The target is an ABM domain-containing protein from Nocardioides.

Target sequence: MYQSAGGTVDDQAHDRTDDGDNDDTVATDASGVLYARTWRLQVDAAPDREAIDMMLDLLLPEVAALPGYRGATMLMDRGSHELCATVYWASLEELEASRTRETNAATGAFVIAAGNRMVTGVHDVVFNVPAPAMANRSLGRD

Starting minibinder sequence: MAMTRKEKIARLRELMREELDGSEESIKAAQNGNFPPQSEEFKRLARELRDGSKSPFVREFLRRLLGE

The predicted pose of the binder on its target:
Amino acid sequence: MYQSAGGTVDDQAHDRTDDGDNDDTVATDASGVLYARTWRLQVDAAPDREAIDMMLDLLLPEVAALPGYRGATMLMDRGSHELCATVYWASLEELEASRTRETNAATGAFVIAAGNRMVTGVHDVVFNVPAPAMANRSLGRD
Amino acid sequence: MAMTRKEKIARLRELMREELDGSEESIKAAQNGNFPPQSEEFKRLARELRDGSKSPFVREFLRRLLGE
């Protein structure tokens, strides 16, 4: 009768599977691939608050509900009054699939530009680094 | 019952979705200033929103949307 000793000396090498470092790979997400469609158009005057609210309420909801939507911006050059509306997408496939709803938004933008000076484009987004979300966690010191 | 401004905007958005078809023909037409025909309800809502606005931008936008 033999006694197989199950008590092997285990190696107490602490595995470096303590996690902490794995959580710090957020930089990969910040460099995630995005795609954009743009509309560039000339307007006669800067949009005021009411105009901005109407464009957001009238044009954006149809696009923002689509799969792959990743945000939108609208910029105006203060000197030339050129507007540049941009919609961001997670993939080219989703960007192309959105064309029907973007047509409705593009028609609205085209009306603003009086129809004759709108230029559209599709882009790879080389980088997009959003600001950190505001958080109240910095107030944990009270 | 009287519609609020927000209800008129939401309804106008629905009408834009229904009345624009997103075809390449429609896109090219819009880029050349040839908007599709608009329903009577569309025109009425756009005129009401235009007439109720003091924003020159909004008034011009809705005037152009109406083809007026």

All structures and binding outcomes here are predictions from modeled complexes, not measurements.

In the starting binder, Met16 rests against target Leu58, while Asn32 has no stable contact. What does p.Met16Phe + p.Asn32Glu do?

Prediction: Predicted affinity is about unchanged, and the starting design remains the running best. Phe16 reaches target Gly108 as well as Leu58, and Glu32 grazes target Asn116. Binder Leu12 loses its contact with Leu58, which may offset any gain.

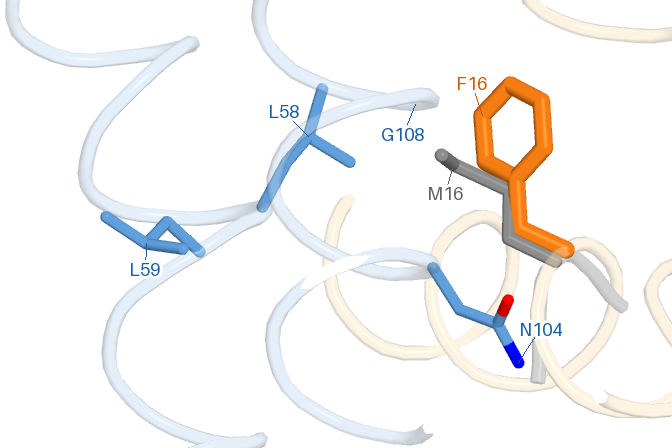
Close-up of p.Met16Phe near target Leu58 and Gly108, with the old side chain gray, the new one orange and target residues blue. Only one of the repeated predictions is pictured each time, with dashes for its possible hydrogen bonds; the text counts only contacts that most of the models share.

Binder Ser55 hydrogen-bonds to target Asp48 and lies against Glu50, Gln31 brushes target Gly115, Asn116 and Met118, and Lys6 has no lasting partner. How does p.Lys6Leu + p.Gln31Asn + p.Ser55Ala fare?

Prediction: Predicted affinity falls sharply. Asn31 settles against Asn116 and Leu6 skims target Asp57. Ala55 still meets Glu50 but has no hydroxyl to offer Asp48, a plausible contributor to the loss.

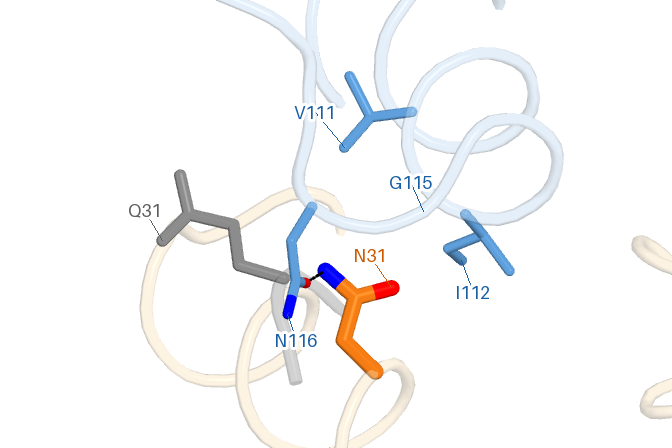
Position of p.Gln31Asn near target Gly115 and Asn116, with the old binder laid onto the new pose.

Binder Arg17 forms a salt bridge with target Glu62 and touches Arg101, while Glu24 grazes target Arg99 and Gln31 the region around Asn116. What follows from p.Arg17Tyr + p.Glu24Tyr + p.Gln31Glu?

Prediction: There is little change in predicted affinity, so nothing is kept. Tyr17 lies against target Arg101 and Asn104, Tyr24 finds no partner, and Glu31 brushes target Arg117, Met118 and Thr120. The salt bridge from position 17 seems dispensable here.

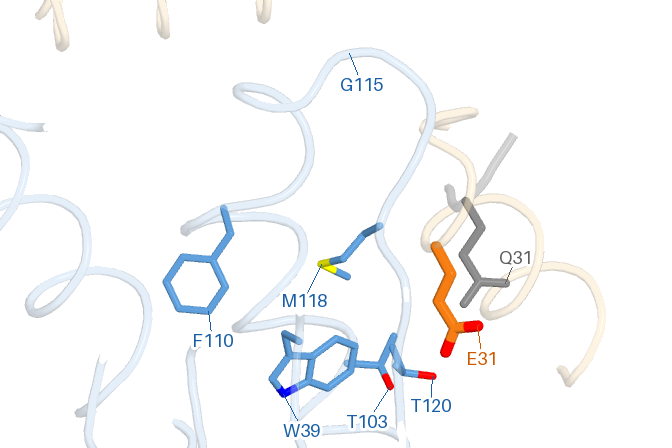
Close-up of p.Gln31Glu with target Gly115, Met118 and Thr120.

Leu20, in the binder's first helix, only grazes target Asn104, and Leu62, in its fourth, sits against target Met54. What is the effect of p.Leu20Tyr + p.Leu62Lys?

Prediction: Predicted affinity falls. Tyr20 adds packing and a backbone hydrogen bond with Asn104, but binder Leu12 and Met16 both lose target Leu58. Lys62 still reaches Met54, where its charge may be poorly suited to the nonpolar surface.

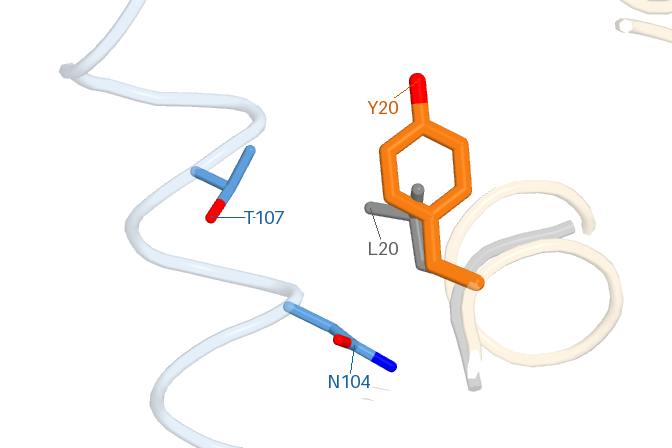
The p.Leu20Tyr site beside target Asn104 and Thr107.

Binder Phe57 nestles among target Ala45, Ala46, Pro47, Ala51 and Met55, close to the hydrogen bond from Ser55 to target Asp48. What happens with p.Ser55Leu + p.Phe57Leu?

Prediction: Predicted affinity falls steeply, and the model cannot place the binder reliably. Leucine lacks both serine's hydroxyl and phenylalanine's broad ring, so neighboring anchors may be weakened together.

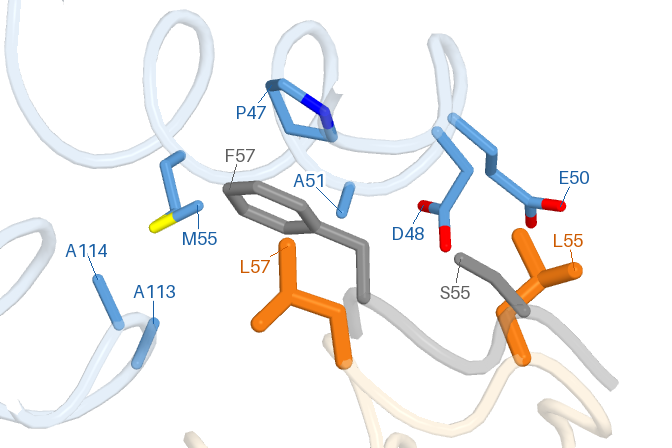
Close-up of p.Ser55Leu + p.Phe57Leu with target Pro47, Asp48, Ala51 and Met55.

Binder Met16 and Phe61 both lean on target Leu58. How does p.Met16Phe + p.Phe61Trp compare with the running best?

Prediction: Predicted affinity rises, and this variant becomes the running best. Trp61 spans target Met54, Leu58 and Ile112, Phe16 adds target Gly108, and binder Phe57 gains target Ala113. The larger indole probably bridges the nonpolar faces of two target helices. Since Phe16 brought no gain alongside Glu32, Trp61 is the likelier contributor, though it is not tested alone.

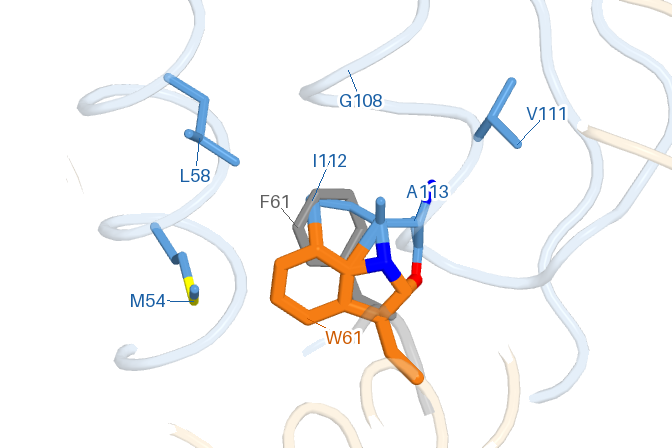
View of p.Phe61Trp with target Met54, Leu58 and Ile112.

Binder Arg5 now lightly touches target Glu50, Met54 and Asp57. Phe16 covers target Leu58 and Gly108, Phe35 meets Val111, and Trp61 spans Met54, Leu58 and Ile112. What does p.Arg5Glu + p.Phe16Arg + p.Phe35Tyr + p.Trp61Leu do?

Prediction: A large fall in predicted affinity follows. Leu61 touches only target Ala113, Arg16 keeps only Gly108, and Tyr35 shifts to Ile112. Glu5 puts a negative charge near Glu50. Lost nonpolar coverage and repulsion could both contribute.

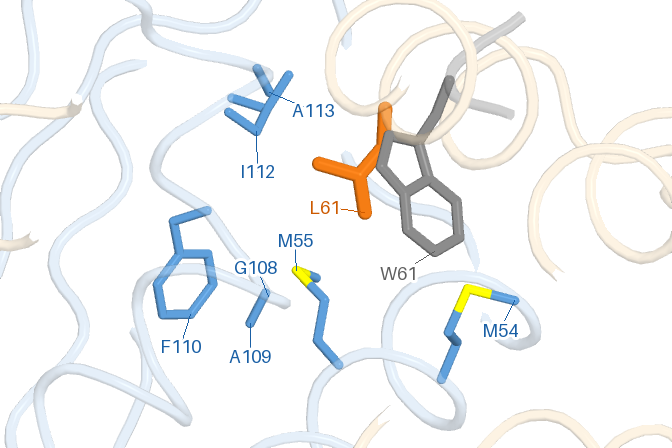
Close-up of p.Trp61Leu with target Met54, Ile112 and Ala113.

Binder Val58 fits against target Glu50 and Ala51, and Ser53 hydrogen-bonds to Glu50. Lys54 grazes that glutamate, while Asp21 brushes target Thr100 and Asn104. What comes of p.Asp21Leu + p.Ser53His + p.Lys54His + p.Val58Tyr?

Prediction: Predicted affinity falls markedly. His53 preserves the hydrogen bond, His54 has no partner, and Leu21 meets Asn104. Tyr58 trades valine's contacts for target Met54, and binder Ile9 and Phe16 lose target Leu58. The tyrosine may be too bulky for this spot.

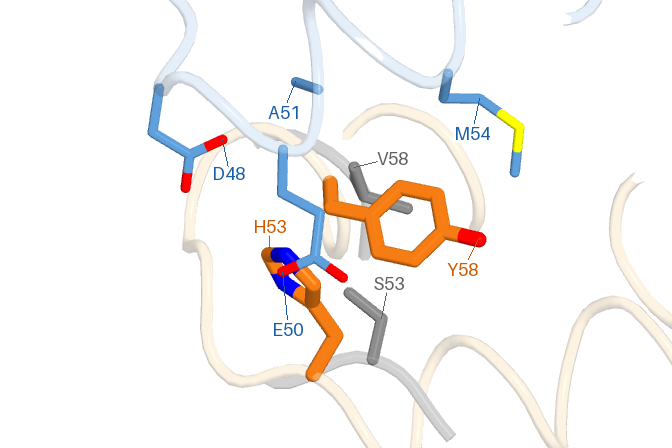
The sites of p.Ser53His + p.Val58Tyr with target Glu50, Ala51 and Met54.

Binder Lys6 and Arg17 form salt bridges with target Asp57 and Glu62, respectively. Asp21 skims target Thr100 and Asn104, and Ile27 rests on Thr103. How does p.Lys6Arg + p.Arg17Phe + p.Asp21Asn + p.Ile27Asn perform?

Prediction: Predicted affinity falls a long way. Both asparagines hydrogen-bond to Asn104 and Phe17 lies against target Glu62, Asn104 and Ala105, but both salt bridges disappear and binder Leu20 loses contacts. Because position 17 gave up its bridge harmlessly before, that loss alone is an unlikely explanation.

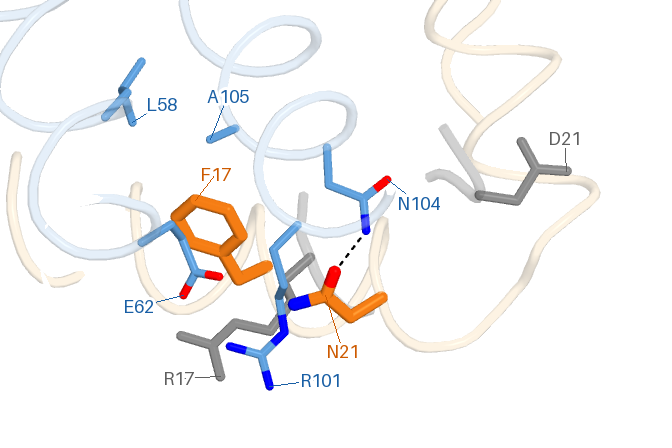
Close-up of p.Arg17Phe + p.Asp21Asn with target Glu62, Asn104 and Ala105.

Binder Phe16 contacts target Leu58 and Gly108, Leu49 just reaches Met54, and Val58 sits against Glu50 and Ala51. What is expected of p.Phe16Leu + p.Leu49Val + p.Val58Lys?

Prediction: Predicted affinity falls heavily, with no dependable binding arrangement. Lysine might seem a match for Glu50, but a long, charged side chain may fit badly where compact valine sat. The other substitutions also reduce nonpolar bulk.

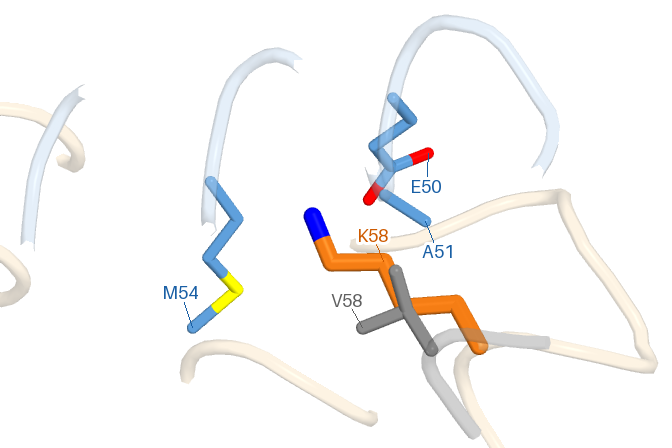
View of p.Val58Lys near target Glu50, Ala51 and Met54, with the variant laid onto the earlier design's pose.

In the binder's second helix, Ile27 touches target Thr103 and Ala30 grazes Thr107 and Val111. Loop residues Gly33 and Gln38 make no stable contact. What does p.Ile27Ser + p.Ala30Val + p.Gly33Ser + p.Gln38Met bring?

Prediction: Predicted affinity rises, and all four substitutions enter the running best. Val30 fits against target Asn104 and Thr107, with a backbone hydrogen bond to the latter. Ser33 brushes target Thr107, Val111 and Met118, while Ser27 and Met38 have no steady partners. Valine's extra bulk may seat this helix better, although binder Phe16 and Leu20 give up contacts and no substitution is isolated.

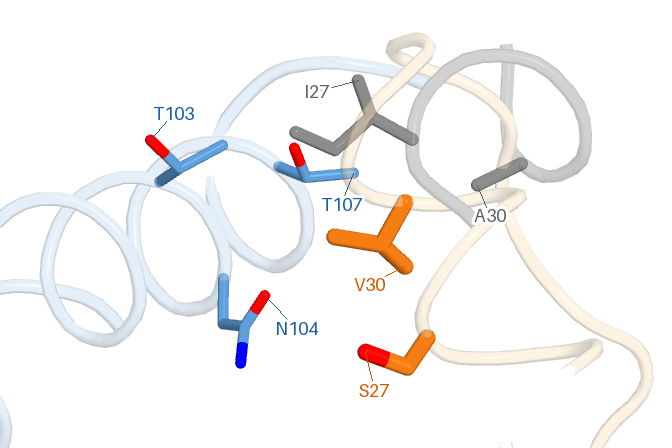
Close-up of p.Ile27Ser + p.Ala30Val with target Thr103, Asn104 and Thr107, the old binder laid onto the new pose.

Binder Arg13 hydrogen-bonds to the backbone of target Asp57, touches Leu58 and Pro61, and pairs with Glu62. Arg64 pairs with target Asp44, Phe16 meets Thr107 and Gly108, and Phe35 covers Gly108, Val111 and Ile112. What about p.Arg13Ile + p.Phe16Tyr + p.Phe35Leu + p.Arg64Leu?

Prediction: The fall in predicted affinity is large. Tyr16 gains hydrogen bonds to the target backbone at Asn104 and Gly108, but Leu35 only skims Val111. Ile13 and Leu64 still touch the target but cannot form salt bridges. Those losses probably outweigh the new bonds.

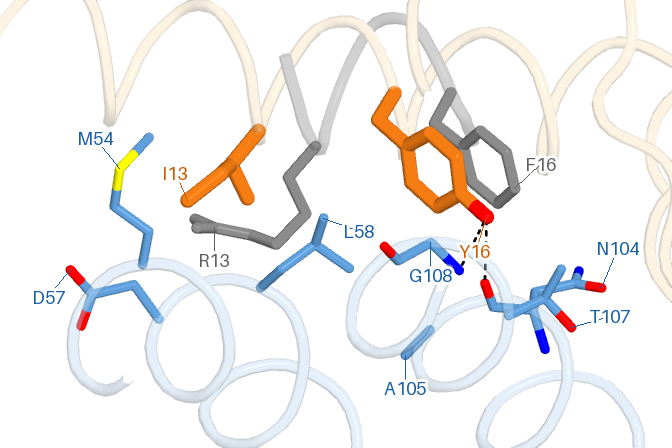
View of p.Arg13Ile + p.Phe16Tyr with target Asp57, Leu58, Asn104 and Gly108.

Binder Leu20 lies against target Asn104, Lys54 grazes Glu50, and Leu62 contacts Met54. Where does p.Leu20Ile + p.Lys54Asp + p.Leu62Met lead?

Prediction: Predicted affinity rises, making this the running best. Ile20 keeps Asn104, Asp54 has no steady contact, and Met62 only brushes Met54. Binder Gln31 gains packing against target Thr100, but the contacts do not clearly explain the improvement.

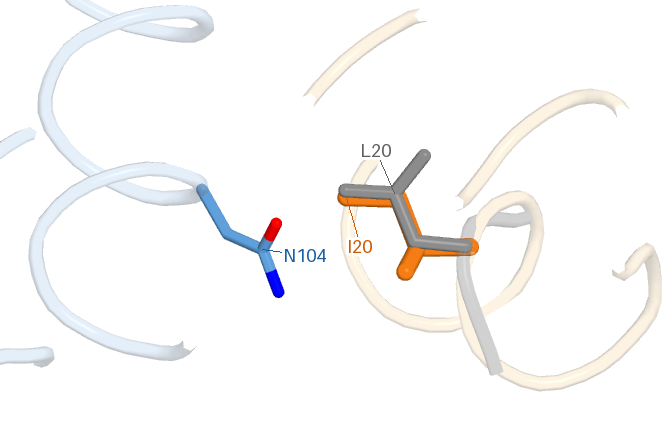
Close-up of p.Leu20Ile beside target Asn104.

Binder Ser33 skims target Thr107, Val111 and Met118, and Ser53 hydrogen-bonds to Glu50. Val58 contacts target Glu50, Ala51 and Met54, while Arg64 pairs with Asp44 and touches Ile112. How does p.Ser33Gln + p.Ser53Asn + p.Val58Lys + p.Arg64Phe fare?

Prediction: No trustworthy placement emerges, and predicted affinity falls sharply. Lysine at binder position 58 again accompanies this result, suggesting a poor fit, though phenylalanine's inability to pair with Asp44 may also matter.

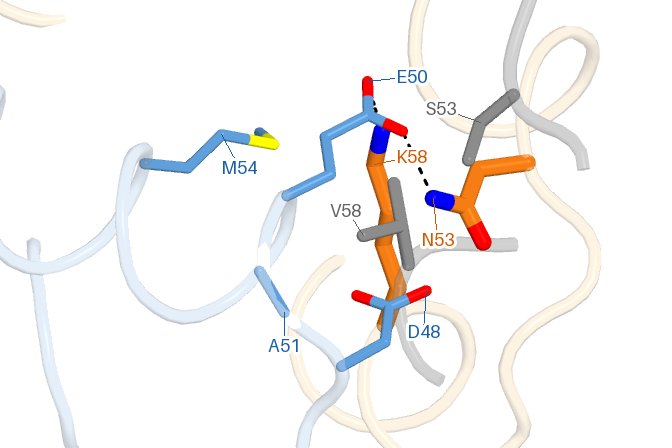
The sites of p.Ser53Asn + p.Val58Lys near target Asp48, Glu50 and Ala51.

Binder Phe57 now fills a pocket of target Val43, Ala45, Ala46, Pro47, Ala51, Met55 and Ala113. Ser53 and Ser55 hydrogen-bond to target Glu50 and Asp48, and Arg13 holds the stretch from Asp57 to Glu62. What does p.Arg13Tyr + p.Ser53Thr + p.Ser55Gln + p.Phe57Gln do?

Prediction: Predicted affinity falls drastically, leaving the binder's position uncertain. A polar glutamine probably suits the nonpolar pocket poorly, and tyrosine cannot replace arginine's charge.

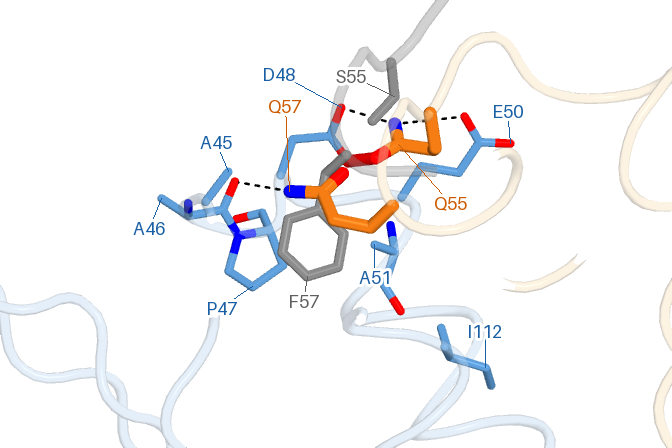
Close-up of p.Ser55Gln + p.Phe57Gln with target Pro47, Asp48 and Ala51.

Binder Ile20 touches target Asn104, and Val30 meets both Asn104 and Thr107. Arg13 pairs with target Glu62, and Phe57 occupies its pocket. What results from p.Arg13Leu + p.Ile20Leu + p.Val30Ser + p.Phe57Tyr?

Prediction: Here predicted affinity falls steeply, without a reliable pose. The pocket may not accommodate tyrosine's hydroxyl, but the simultaneous removal of Arg13 and Val30 leaves the cause open.

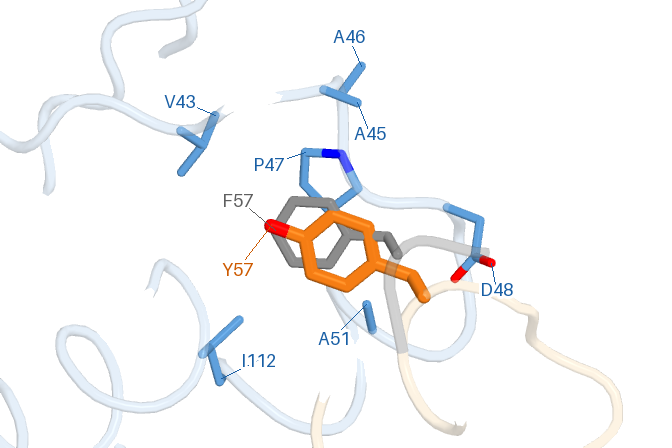
View of p.Phe57Tyr with target Val43, Pro47 and Ala51.

With binder Ile20 against target Asn104 and Phe57 in the pocket around target Pro47, what is the effect of p.Ile20Phe + p.Phe57Asn?

Prediction: Predicted affinity falls substantially. Asn57 hydrogen-bonds to the backbone of target Asp48 but retains only Pro47 and Ala51 from the pocket. Phe20 makes a backbone hydrogen bond with Asn104, while binder Val30 and Gln31 lose contacts. New polar bonds apparently cannot make up for the lost packing.

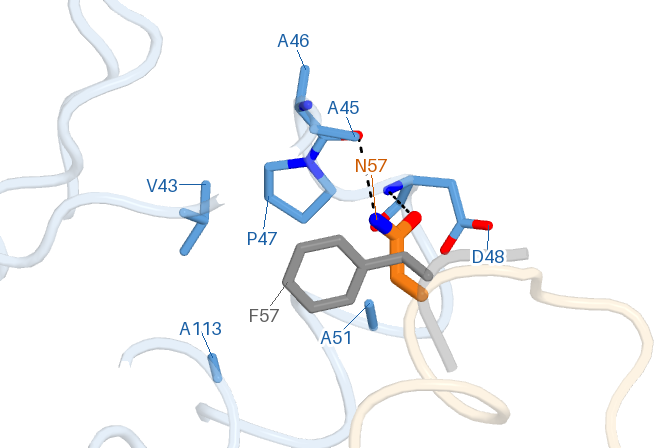
Close-up of p.Phe57Asn with target Pro47, Asp48 and Ala51.

In a binder loop, Ser33 grazes target Thr107, Val111 and Met118, and Asn34 brushes Thr107. How does p.Ser33Lys + p.Asn34Lys compare?

Prediction: Predicted affinity holds roughly steady, and the running best stands. Lys33 reaches target Met118 and Thr120, while Lys34 still only skims Thr107. These positions probably lie at the rim, where lysines can stay exposed to water.

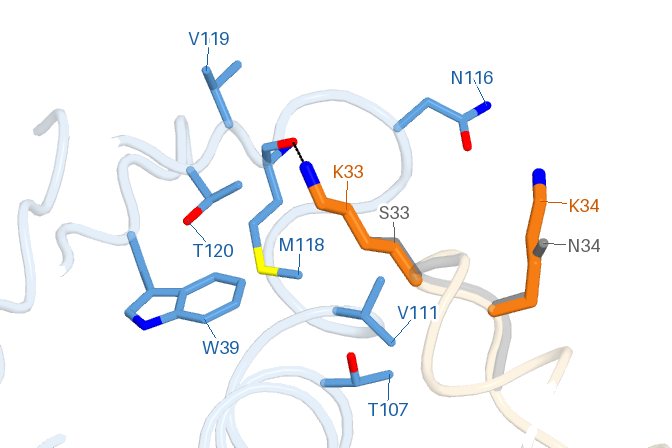
The sites of p.Ser33Lys + p.Asn34Lys with target Thr107, Met118 and Thr120.

Binder Phe16 rests on target Gly108, Ser53 hydrogen-bonds to Glu50, Phe57 fills its pocket, and Phe42 has no stable contact. What happens with p.Phe16Arg + p.Phe42Tyr + p.Ser53Leu + p.Phe57Asn?

Prediction: Predicted affinity falls sharply as the binder shifts position. Arg16 hydrogen-bonds to target Asn104, Tyr42 grazes Gly108, and Leu53 lies against Glu50 and Met54 without serine's hydrogen bond. Asn57 has no steady contact, consistent with the pocket needing a large nonpolar occupant.

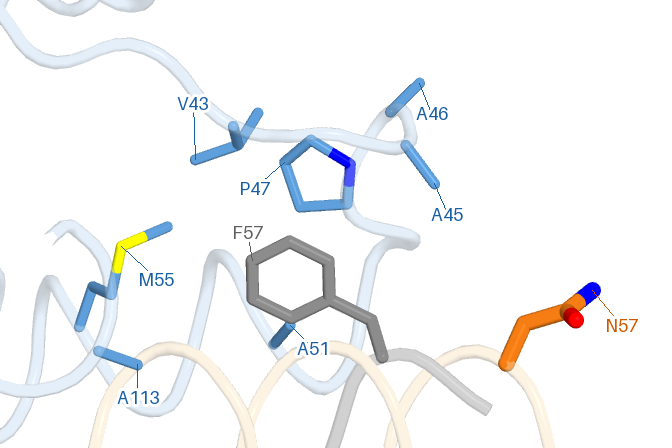
View of p.Phe57Asn with target Pro47, Ala51, Met55 and Ala113.

The overall best carries p.Met16Phe + p.Leu20Ile + p.Ile27Ser + p.Ala30Val + p.Gly33Ser + p.Gln38Met + p.Lys54Asp + p.Phe61Trp + p.Leu62Met. Its predicted affinity is far above the starting design's, and its interface is modeled with confidence.

Its sequence: MAMTRKEKIARLRELFREEIDGSEESSKAVQNSNFPPMSEEFKRLARELRDGSDSPFVREWMRRLLGE

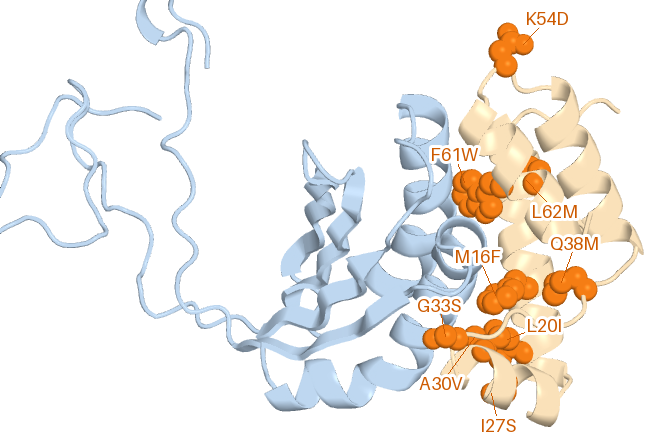
The whole final complex, with the target pale blue, the binder pale orange and side chains that differ from the start as orange spheres.

The predictions favor a nonpolar core, though substitutions tested in groups leave individual roles inferred. The binder's Phe57 fills the pocket around target Pro47, Ala51 and Met55, Trp61 bridges target Met54, Leu58 and Ile112, and compact Val58 fits against target Ala51. Binder Ile9 adds packing on Leu58. Along the other target helix, from Asn104 to Ile112, the favored binder side chains are aromatic at 16 and 35 and aliphatic at 20 and 30.

Around this core, the predictions favor partners for the target's acids: binder Arg5 for Glu50, Lys6 for Asp57, Arg13 for Glu62 and Arg64 for Asp44, with the hydroxyls of Ser53 and Ser55 serving Glu50 and Asp48. Binder positions 17, 33 and 34 appear more tolerant. The predictions argue against replacing Phe57 or Arg13, shrinking Trp61, putting bulk or charge at position 58, and trading core packing for extra hydrogen bonds.